Q: The target is the carrier domain-containing protein from Pseudoalteromonas luteoviolacea, and the binder is a nanobody, each numbered sequentially along the chain shown.
Target sequence: MKDIEQTVLALCQEILNLESVSLQDDFFDIGGDSLSAIKLLSRTDALYGEDALTADALFEDGRLGAVAEFITQNQTATA
Starting nanobody: QVQLQESGGGLVQAGGSLKLSCTASGLTLSNFYMGWFRQIARKKREFVASISSRRGTTNYLDSVKGRFIISRDDAKNTLYLQMNSLKPEDTAVYYCAAFGYEYEDGPGSGLDYWGQGTQVTVSS

Modelled complex:
């Protein structure tokens, strides 16, 4: 089983240089911008495949739990 | 050594066009999430356009959509930005960037590379 939620939290902590983040946090509300969004997308592409998370999805719903759910659904849909 | 080298900048009148190039050495562009950013002095870098590693999914800053086209030529290991209908507010130093990720040891292992920038000046 993949711990996609924990990975998303860890990536956002590192990219945004925060001590802690939660699944209820919105990526852009806690300091995310276009540069950090590109970093997040590049990392999720590497870990979960190209377009596992998309810019459109991230801008539509930046909550970290929603991001993890989006990635999870893409893993299931392409399987 | 990894190196990104931009070229194609210059002075152009409003309404004109320029095509920027970014040639990479020491990395294979198709393995990286690539982007163009621009910066006016003393301001943070602004995202302009990006292209994903293999499928080539593109994203654009709203103010440049329909005017700028990001593309790449994997055989030449070169990223491009076609800039049409240029406006004075497009004046900036334009940077090529490559974003990769090494995840063997956990989070925070980003591979971020930047070029030195090329000046684009759009006169009114």
């Amino acid at each position: 089983m993949k711990d996609i939620e924990q990975t998303v939290l860890a990536l956002c902590q590192e990219i945004l240089n925060l001590e802690s983040v939660s699944l209820q946090d919105d990526f852009f509300d806690i300091g995310g911008d276009s540069l950090s969004a590109i970093k997040l997308l590049s990392r999720t592409d590497a870990l979960y495949g190209e377009d596992a998370l998309t810019a459109d999805a991230l801008f539509e719903d930046g909550r970290l739990g929603a991001v993890a759910e989006f990635i999870t659904q893409n893993q299931t849909a392409t399987a | 050594q990894v190196q990104l080298q931009e070229s194609g900048g210059g002075l152009v009148q409003a309404g004109g066009s320029l095509k920027l190039s970014c040639t990479a050495s020491g990395l294979t562009l198709s393995n990286f999430y690539m982007g163009w950013f621009r910066q006016i002095a003393r301001k943070k870098r602004e995202f302009v356009a990006s292209i994903s590693s293999r499928r080539g999914t593109t994203n654009y800053l709203d103010s440049v959509k329909g005017r700028f086209i990001i593309s790449r030529d994997d055989a030449k290991n070169t990223l491009y930005l076609q800039m049409n209908s240029l406006k004075p507010e497009d004046t900036a130093v334009y940077y090529c960037a490559a974003f990769g990720y090494e995840y063997e040891d956990g989070p925070g292992s980003g591979l971020d590379y930047w070029g030195q920038g090329t000046q684009v000046t759009v006169s009114s």
Every structure and every effect on binding discussed here comes from a prediction model, not from a laboratory experiment. The first mutant is R55W/G100Q/D112G, with R55 in CDR2 and the other two positions in CDR3. What do those residues do beforehand, and how does the mutant fare?

A: R55 forms a salt bridge with the target's D51, lies against its E50 and bonds to E50 through its backbone. D112 forms a salt bridge with the target's K39, while G100 only grazes R43. The mutant is strongly disfavored by the calculation, so the start remains the best design so far. The model finds no dependable placement, so new contacts can't be read. A likely reason is charge: tryptophan and glycine can't replace the two salt bridges.

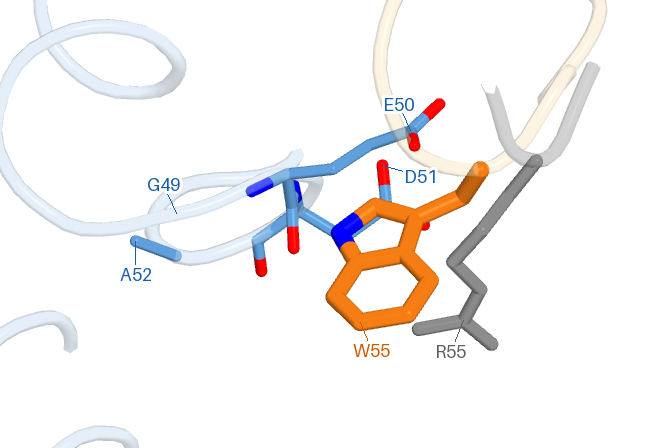
R55W laid onto the earlier design's pose, with the old side chain gray, the new one orange and the target's G49, E50, D51 and A52 blue. Here and below, any dashes link polar atoms that lie close in one sampled model; the text follows the consensus of the predictions, so the two can differ.

Q: Next is S52T/G110R/D112N. S52 is in CDR2, where it hydrogen-bonds to the target's E50; G110 and D112 are in CDR3, the first just reaching R43 and the second paired with K39. What happens?

A: Predicted binding is greatly reduced, and the start is kept. Again the modelled complex is too uncertain to show what the new side chains touch. Asparagine is polar but uncharged, so it can't keep the salt bridge to K39, and G110R brings a positive charge towards the target's positive R43. Either could contribute; the mutant doesn't separate them.

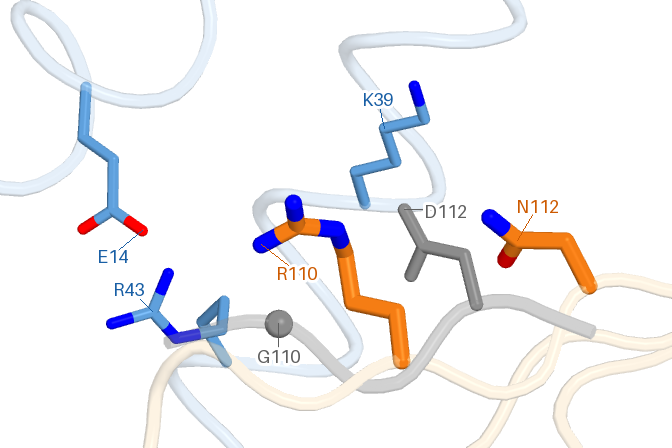
G110R and D112N near the target's E14, K39 and R43.

Q: What about three CDR3 mutations together, F99V/Y103L/P107G?

A: F99 sits against the target's L35, I38 and K39, Y103 against A46 and L47, and P107 against A10. Trimming all three is heavily disfavored by the calculation, and the best design so far doesn't change. No trustworthy arrangement emerges for the mutant. Both aromatic rings give way to smaller aliphatic side chains, which probably cover the target's nonpolar surface less well.

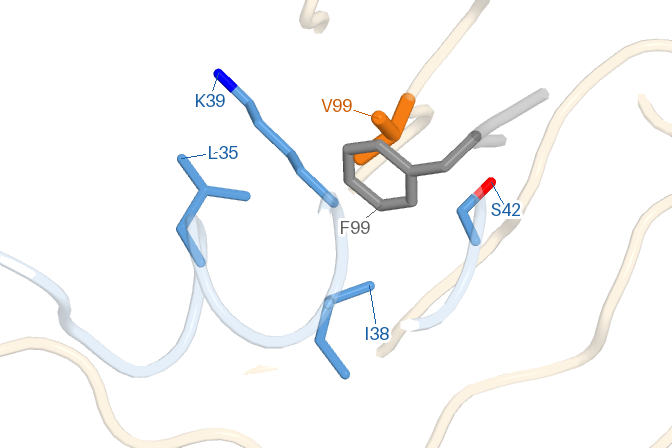
F99V beside the target's L35, I38, K39 and S42.

Q: The next mutant is R54Y/Y101E/D112Q. R54, in CDR2, bonds to the target's E50 through its backbone. In CDR3, Y101 lies against L11, R43, A46 and L47, and D112 pairs with K39. Does glutamate at 101 help, given R43 nearby?

A: Predicted binding is reduced, though less drastically than in the mutants before it, and the start stays in place. E101 does form a salt bridge with R43 and still meets A46, but it loses L11 and L47. Y54 keeps the backbone bond, while Q112 has only a marginal contact with K39. The new salt bridge probably doesn't make up for the lost nonpolar contact and the lost charge pair.

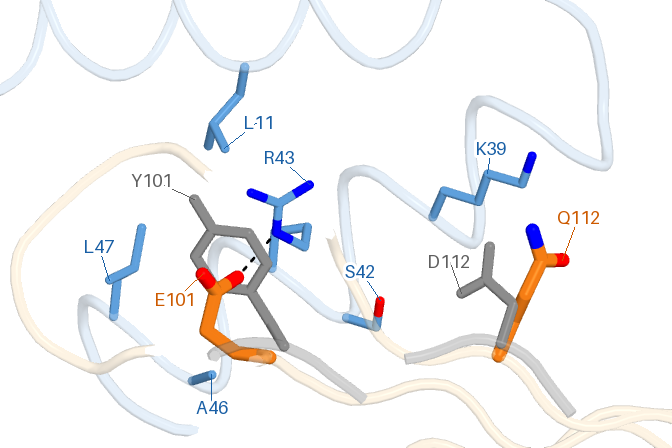
Y101E and D112Q near the target's L11, K39, S42, R43, A46 and L47.

Q: Now R54K/Y103F/D112R, one mutation in CDR2 and two in CDR3. The first two are mild and the third reverses a charge. How does it come out?

A: Before the change, R54 makes its backbone bond to the target's E50, Y103 rests on A46 and L47, and D112 holds K39. The mutant is disfavored by a wide margin, so nothing is carried forward. Its contacts can't be resolved. Arginine at 112 would put like charges together at K39, the most plausible problem here, although the mutations aren't tested apart.

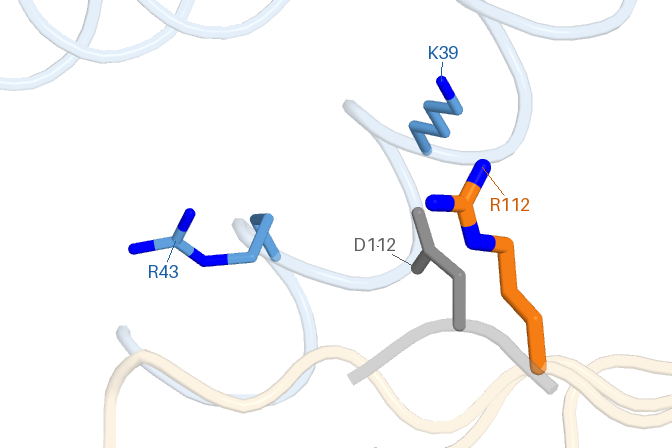
D112R facing the target's K39 and R43.

Q: Then N59W/Y103H/P107Y. N59 is in CDR2 with only a slight contact to the target's A55; Y103 touches A46 and L47, and P107 touches A10, both from CDR3. What does the prediction say?

A: Predicted binding is improved, and this mutant becomes the best design so far. W59 now spreads over the target's S34, A37, I38, A55 and F59. H103 keeps both of its neighbors, whereas Y107 has no lasting contact. The framework residue K44 loses its salt bridge with D33, and the backbone of G56 gains a bond to E50. The large aromatic surface at 59 is the likeliest source of the gain, though it arrives in company.

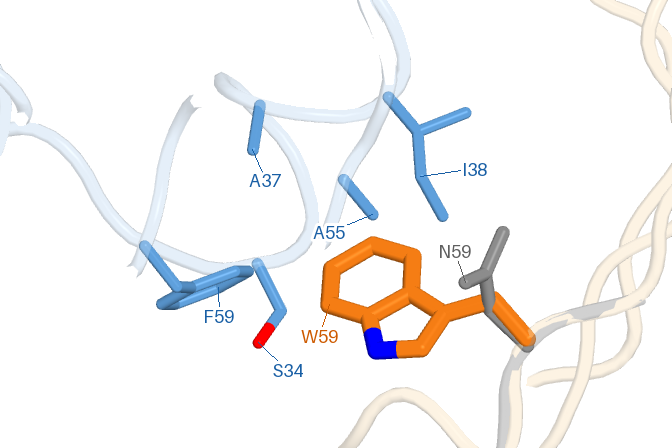
N59W against the target's S34, A37, I38, A55 and F59.

Q: Starting from that design, try S50Y/R55L/G110A. S50, in CDR2, just reaches the target's I38; R55 has its salt bridge with D51 and its contacts with E50; G110, in CDR3, grazes R43. Does a second aromatic in CDR2 add anything?

A: The mutant is strongly disfavored, and the design with W59 stays. Y50 does reach I38, L41 and A55, but W59 loses S34 and I38. L55 keeps its contacts with E50 but not the salt bridge with D51, and A110 has no stable contact. Leucine has no charge to offer D51, which may explain part of the loss.

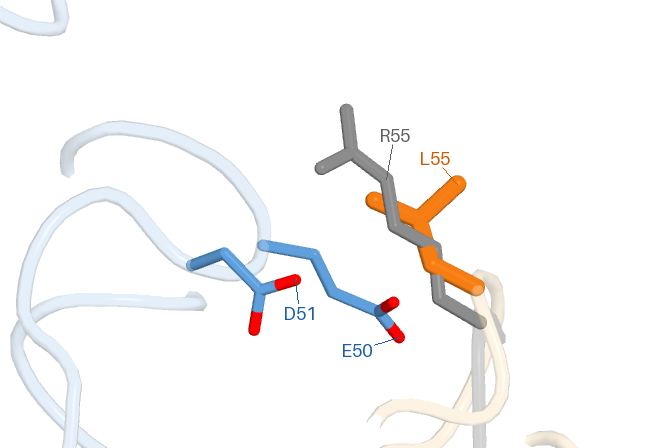
R55L beside the target's E50 and D51.

Q: The next mutant is R55S/T57I/Y101N, two mutations in CDR2 and one in CDR3. What is at stake?

A: R55 has the salt bridge with the target's D51, T57 hydrogen-bonds to D51, and Y101 covers L11, R43, A46 and L47. Predicted binding is reduced, so the mutant is dropped. S55 still bonds to E50, and I57 now lies against E50, but the bonds to D51 are gone and N101 holds no target contact. Small, polar asparagine is a poor stand-in for tyrosine on a largely nonpolar patch, which probably matters here.

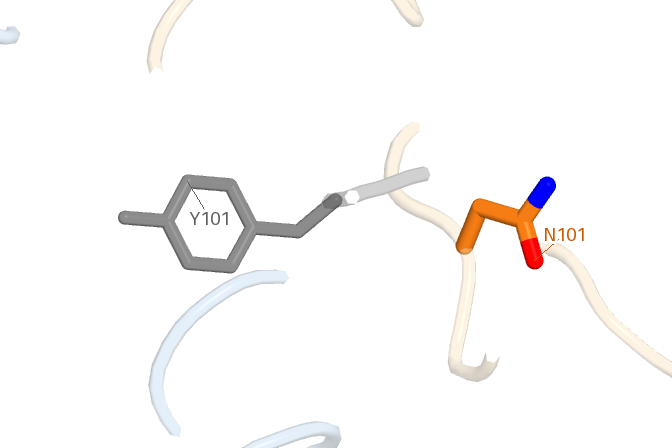
Y101N, with the old binder laid onto the new pose and no target residue close enough to be drawn.

Q: Suppose position 101 becomes greasy instead: S50A/Y101I/S109M. S50 only brushes the target's I38, Y101 has the contacts just described, and S109, in CDR3, touches nothing steadily.

A: Predicted binding is essentially unchanged, and the best design so far is retained. I101 keeps R43 and A46 but gives up L11 and L47, while A50 rests on I38 and M109 remains without a contact. The salt bridge between D112 and K39 also disappears, and Y107 picks up L47. Isoleucine is nonpolar, which may be why this swap is tolerated.

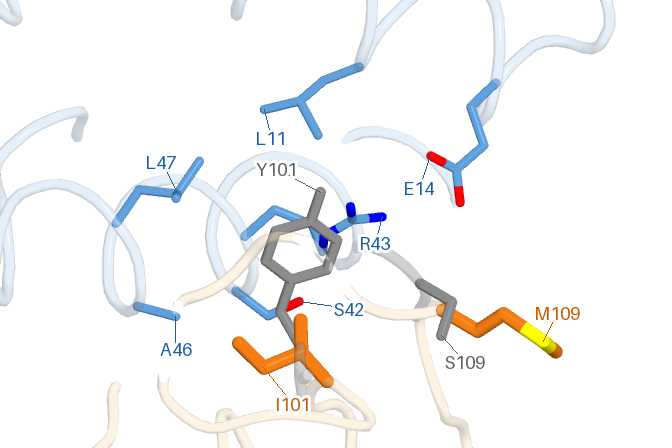
Y101I and S109M near the target's L11, E14, S42, R43, A46 and L47.

Q: And alanine there, in Y101A/G110I/D112K? All three are in CDR3: Y101 on its patch, G110 at the edge of R43, D112 paired with K39.

A: The calculation disfavors it heavily, and the best design so far stands. There is no reliable pose from which to read contacts. Alanine offers little surface, and lysine at 112 would set a positive charge against the target's K39. The second point is the plainer chemical conflict, but the two losses can't be separated.

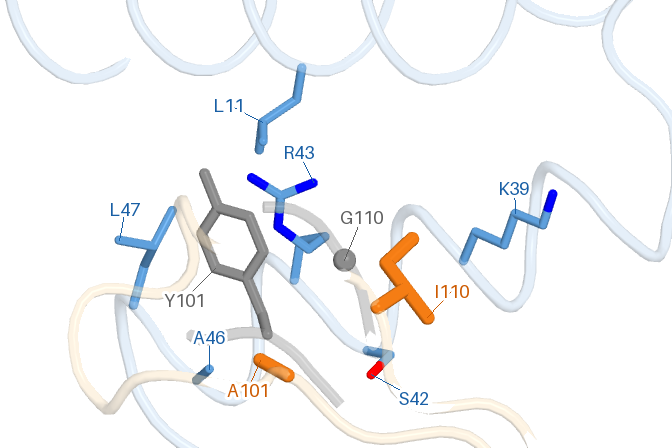
Y101A and G110I near the target's L11, K39, S42, R43, A46 and L47.

Q: What of S52L/T57S/F99L? S52 and T57, in CDR2, hydrogen-bond to the target's E50 and D51 respectively; F99, in CDR3, sits on L35, I38 and K39.

A: Predicted binding falls sharply, and the mutant is discarded. The model can't place it with confidence. Leucine at 52 can't hydrogen-bond through its side chain, and leucine at 99 lacks phenylalanine's aromatic ring. Serine at 57 retains a hydroxyl, so it looks the least suspicious of the three, but that is only an inference.

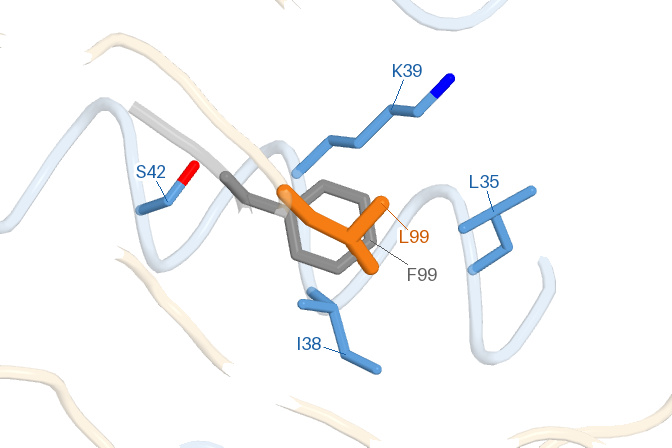
F99L beside the target's L35, I38, K39 and S42.

Q: Now a mutation in CDR1: Y33L, with S53R in CDR2 and G110E in CDR3. Y33 lies against the target's I38, L41, S42 and D45, while S53 and G110 have only light contacts with E50 and R43.

A: The mutant is disfavored, and the earlier design is kept. L33 holds L41 and S42 but loses I38 and D45. R53 gains a backbone bond to E50, and E110 settles against K39 without pairing with R43. W59 loses S34 and Y101 loses L47. These shifts don't single out a cause.

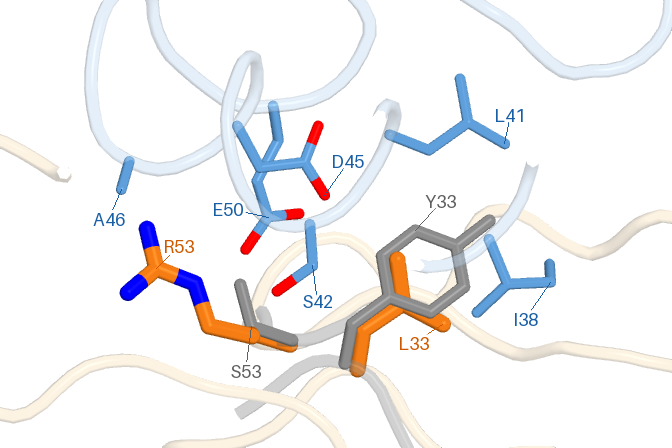
Y33L and S53R near the target's I38, L41, S42, D45, A46 and E50.

Q: Polar choices next: Y33N/R55Q/Y101D, one mutation in each CDR. How does that go?

A: The two tyrosines cover mostly nonpolar ground, Y33 on the target's I38 and L41 and Y101 on L11, A46 and L47, while R55 pairs with D51. Predicted binding is greatly reduced, with no change to the best design so far. The new contacts remain undefined. Small polar or charged side chains are a poor match for those nonpolar residues, and glutamine can't keep the salt bridge; any of these may contribute.

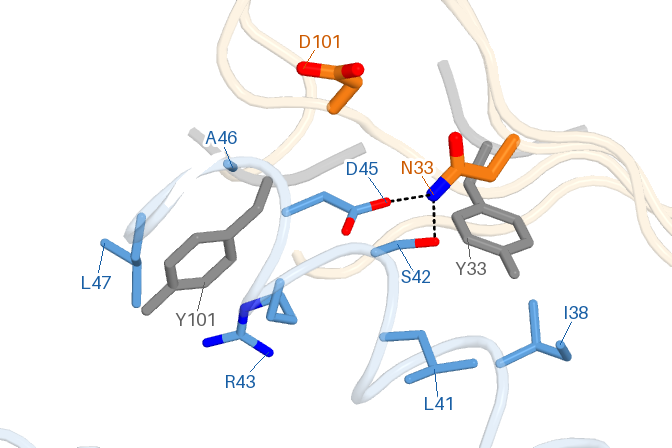
Y33N and Y101D near the target's I38, L41, S42, R43, D45, A46 and L47.

Q: S53K/W59N/H103Y puts asparagine back at 59 and tyrosine back at 103. S53 has a light contact with the target's E50, W59 covers S34, A37, I38, A55 and F59, and H103 touches A46 and L47.

A: Predicted binding is reduced, so W59 and H103 stay. K53 now reaches D45 and E50, but N59 retains only a faint contact with A55, and Y103 keeps L47 alone. The loss of broad aromatic surface at 59 is the likeliest reason, consistent with the earlier gain.

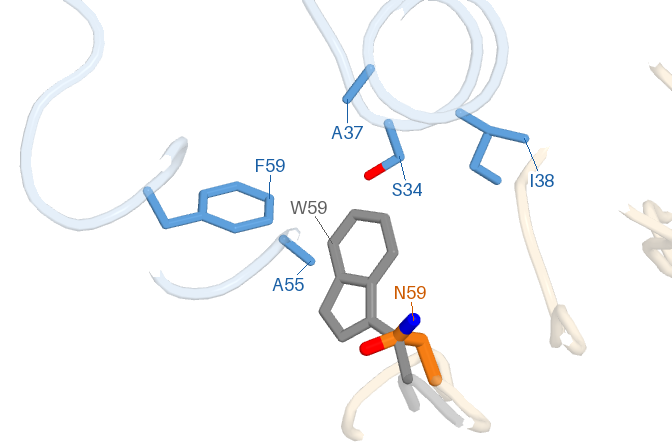
W59N beside the target's S34, A37, I38, A55 and F59.

Q: Leucine at 33 returns in Y33L/H103W/D105Y, with different partners. D105, in CDR3, has no steady contact, and Y33 and H103 have the contacts already described. Does the company matter?

A: It seems to: the mutant is favored, and it becomes the best design so far. L33 keeps I38, L41 and S42, losing only D45. W103 rests on L47 but not A46, and Y105 still touches nothing steadily. The backbone bond to E50 passes from G56 to S53. Nonpolar leucine suits I38 and L41, but the contacts don't fully explain the improvement.

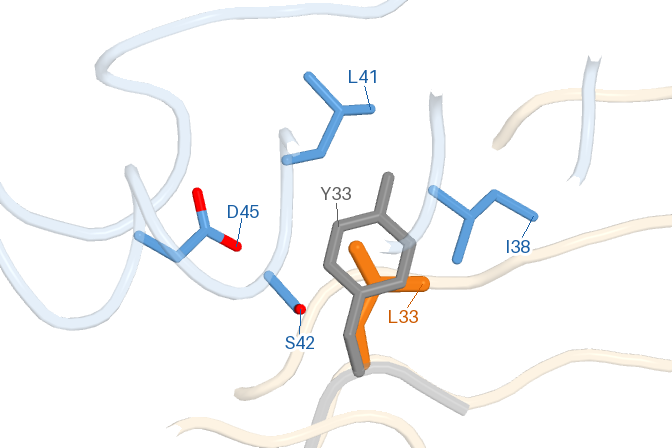
Y33L near the target's I38, L41, S42 and D45.

Q: From there, W103H/S109I/G110D, all in CDR3. W103 sits on the target's L47, S109 is without a contact, and G110 skims R43.

A: Predicted binding is improved again, and these mutations are carried forward. D110 forms a salt bridge with R43, H103 still meets L47, and I109 makes no steady contact. The new pairing of opposite charges is the most visible reason, though the three mutations come together.

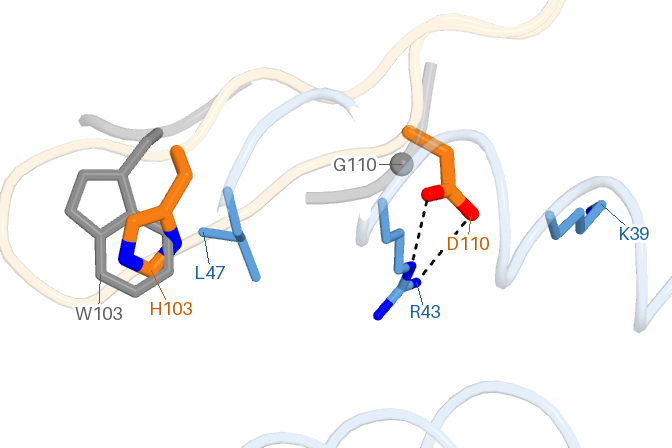
W103H and G110D near the target's K39, R43 and L47.

Q: Could the tryptophan in CDR2 move over? S53R/T57W/W59V tests that. S53 hydrogen-bonds to the target's E50, T57 to D51, and W59 has its wide contact surface.

A: The mutant is disfavored by a large margin, and the best design so far holds. W57 touches D51 and T54 but loses the hydrogen bond, V59 keeps only A55, and R53 stays on E50. Valine is much smaller than tryptophan, so the lost surface at 59 probably counts most.

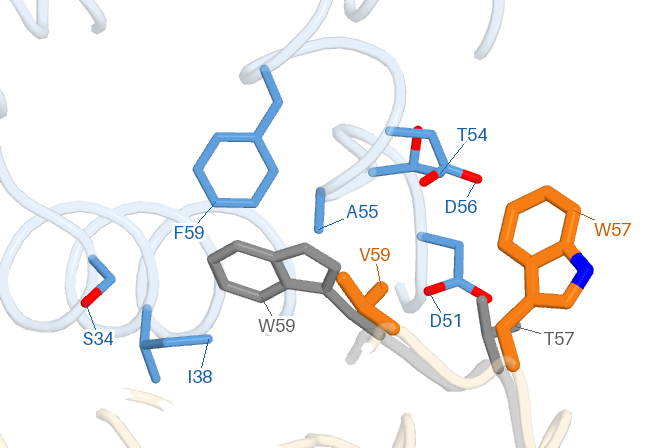
W59V and T57W near the target's S34, I38, D51, T54, A55, D56 and F59.

Q: And S52T/R54D/Y101F? S52 hydrogen-bonds to the target's E50, R54 now forms a salt bridge with E50 besides its backbone bond, and Y101 lies on R43, A46 and L47.

A: Predicted binding is greatly reduced, and the mutant is rejected. T52 and F101 keep their predecessors' contacts. D54 keeps the backbone bond but brings a negative charge close to negative E50, so repulsion there is the likeliest reason.

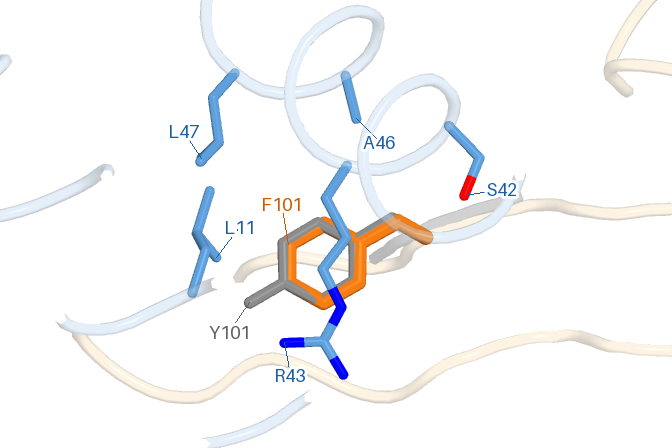
Y101F near the target's L11, S42, R43, A46 and L47.

Q: Which design is best overall?

A: The one carrying W103H/S109I/G110D, predicted to bind far better than the start.
Final nanobody: QVQLQESGGGLVQAGGSLKLSCTASGLTLSNFLMGWFRQIARKKREFVASISSRRGTTWYLDSVKGRFIISRDDAKNTLYLQMNSLKPEDTAVYYCAAFGYEHEYGYGIDLDYWGQGTQVTVSS

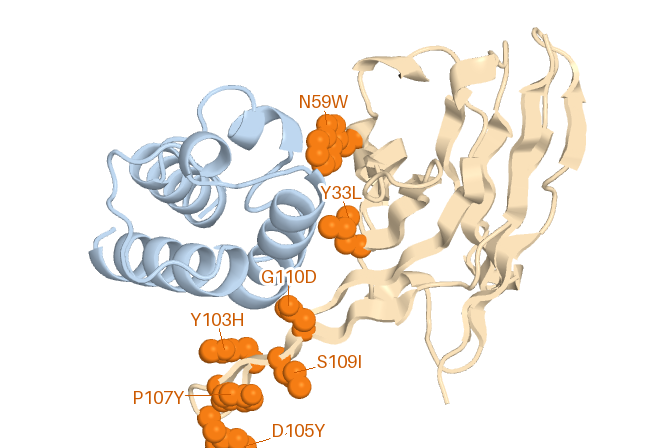
The whole final complex, with the target pale blue, the binder pale orange and the side chains that differ from the start as orange spheres.

Q: So what does this target want from a binder?

A: The predictions favor an aromatic, nonpolar core with charged and hydrogen-bonding residues around it. At 59, tryptophan covers the target's S34, A37, I38, A55 and F59, and both smaller replacements coincide with losses. At 99, phenylalanine is worth keeping on L35 and I38, since valine and leucine both appear in much weaker mutants. Position 101 prefers bulk over A46 and L47: isoleucine is tolerated, while alanine and the polar or acidic choices all accompany losses. Position 33 accepts leucine in one setting but not another, so its partners matter.

CDR2 should answer the target's acidic E50 and D51. Arginine at 54 and 55, serine at 52 and threonine at 57 look best kept, and a negative charge at 54 is best avoided. In CDR3, aspartate at 110 can pair with R43, whereas glutamate there doesn't. Aspartate at 112 suits K39, and every replacement tried sits in a weaker mutant, though one mutant loses that salt bridge at no predicted cost. Positive charge at 112 looks especially unwise. Because mutations always came in threes, these remain preferences, not proven single effects.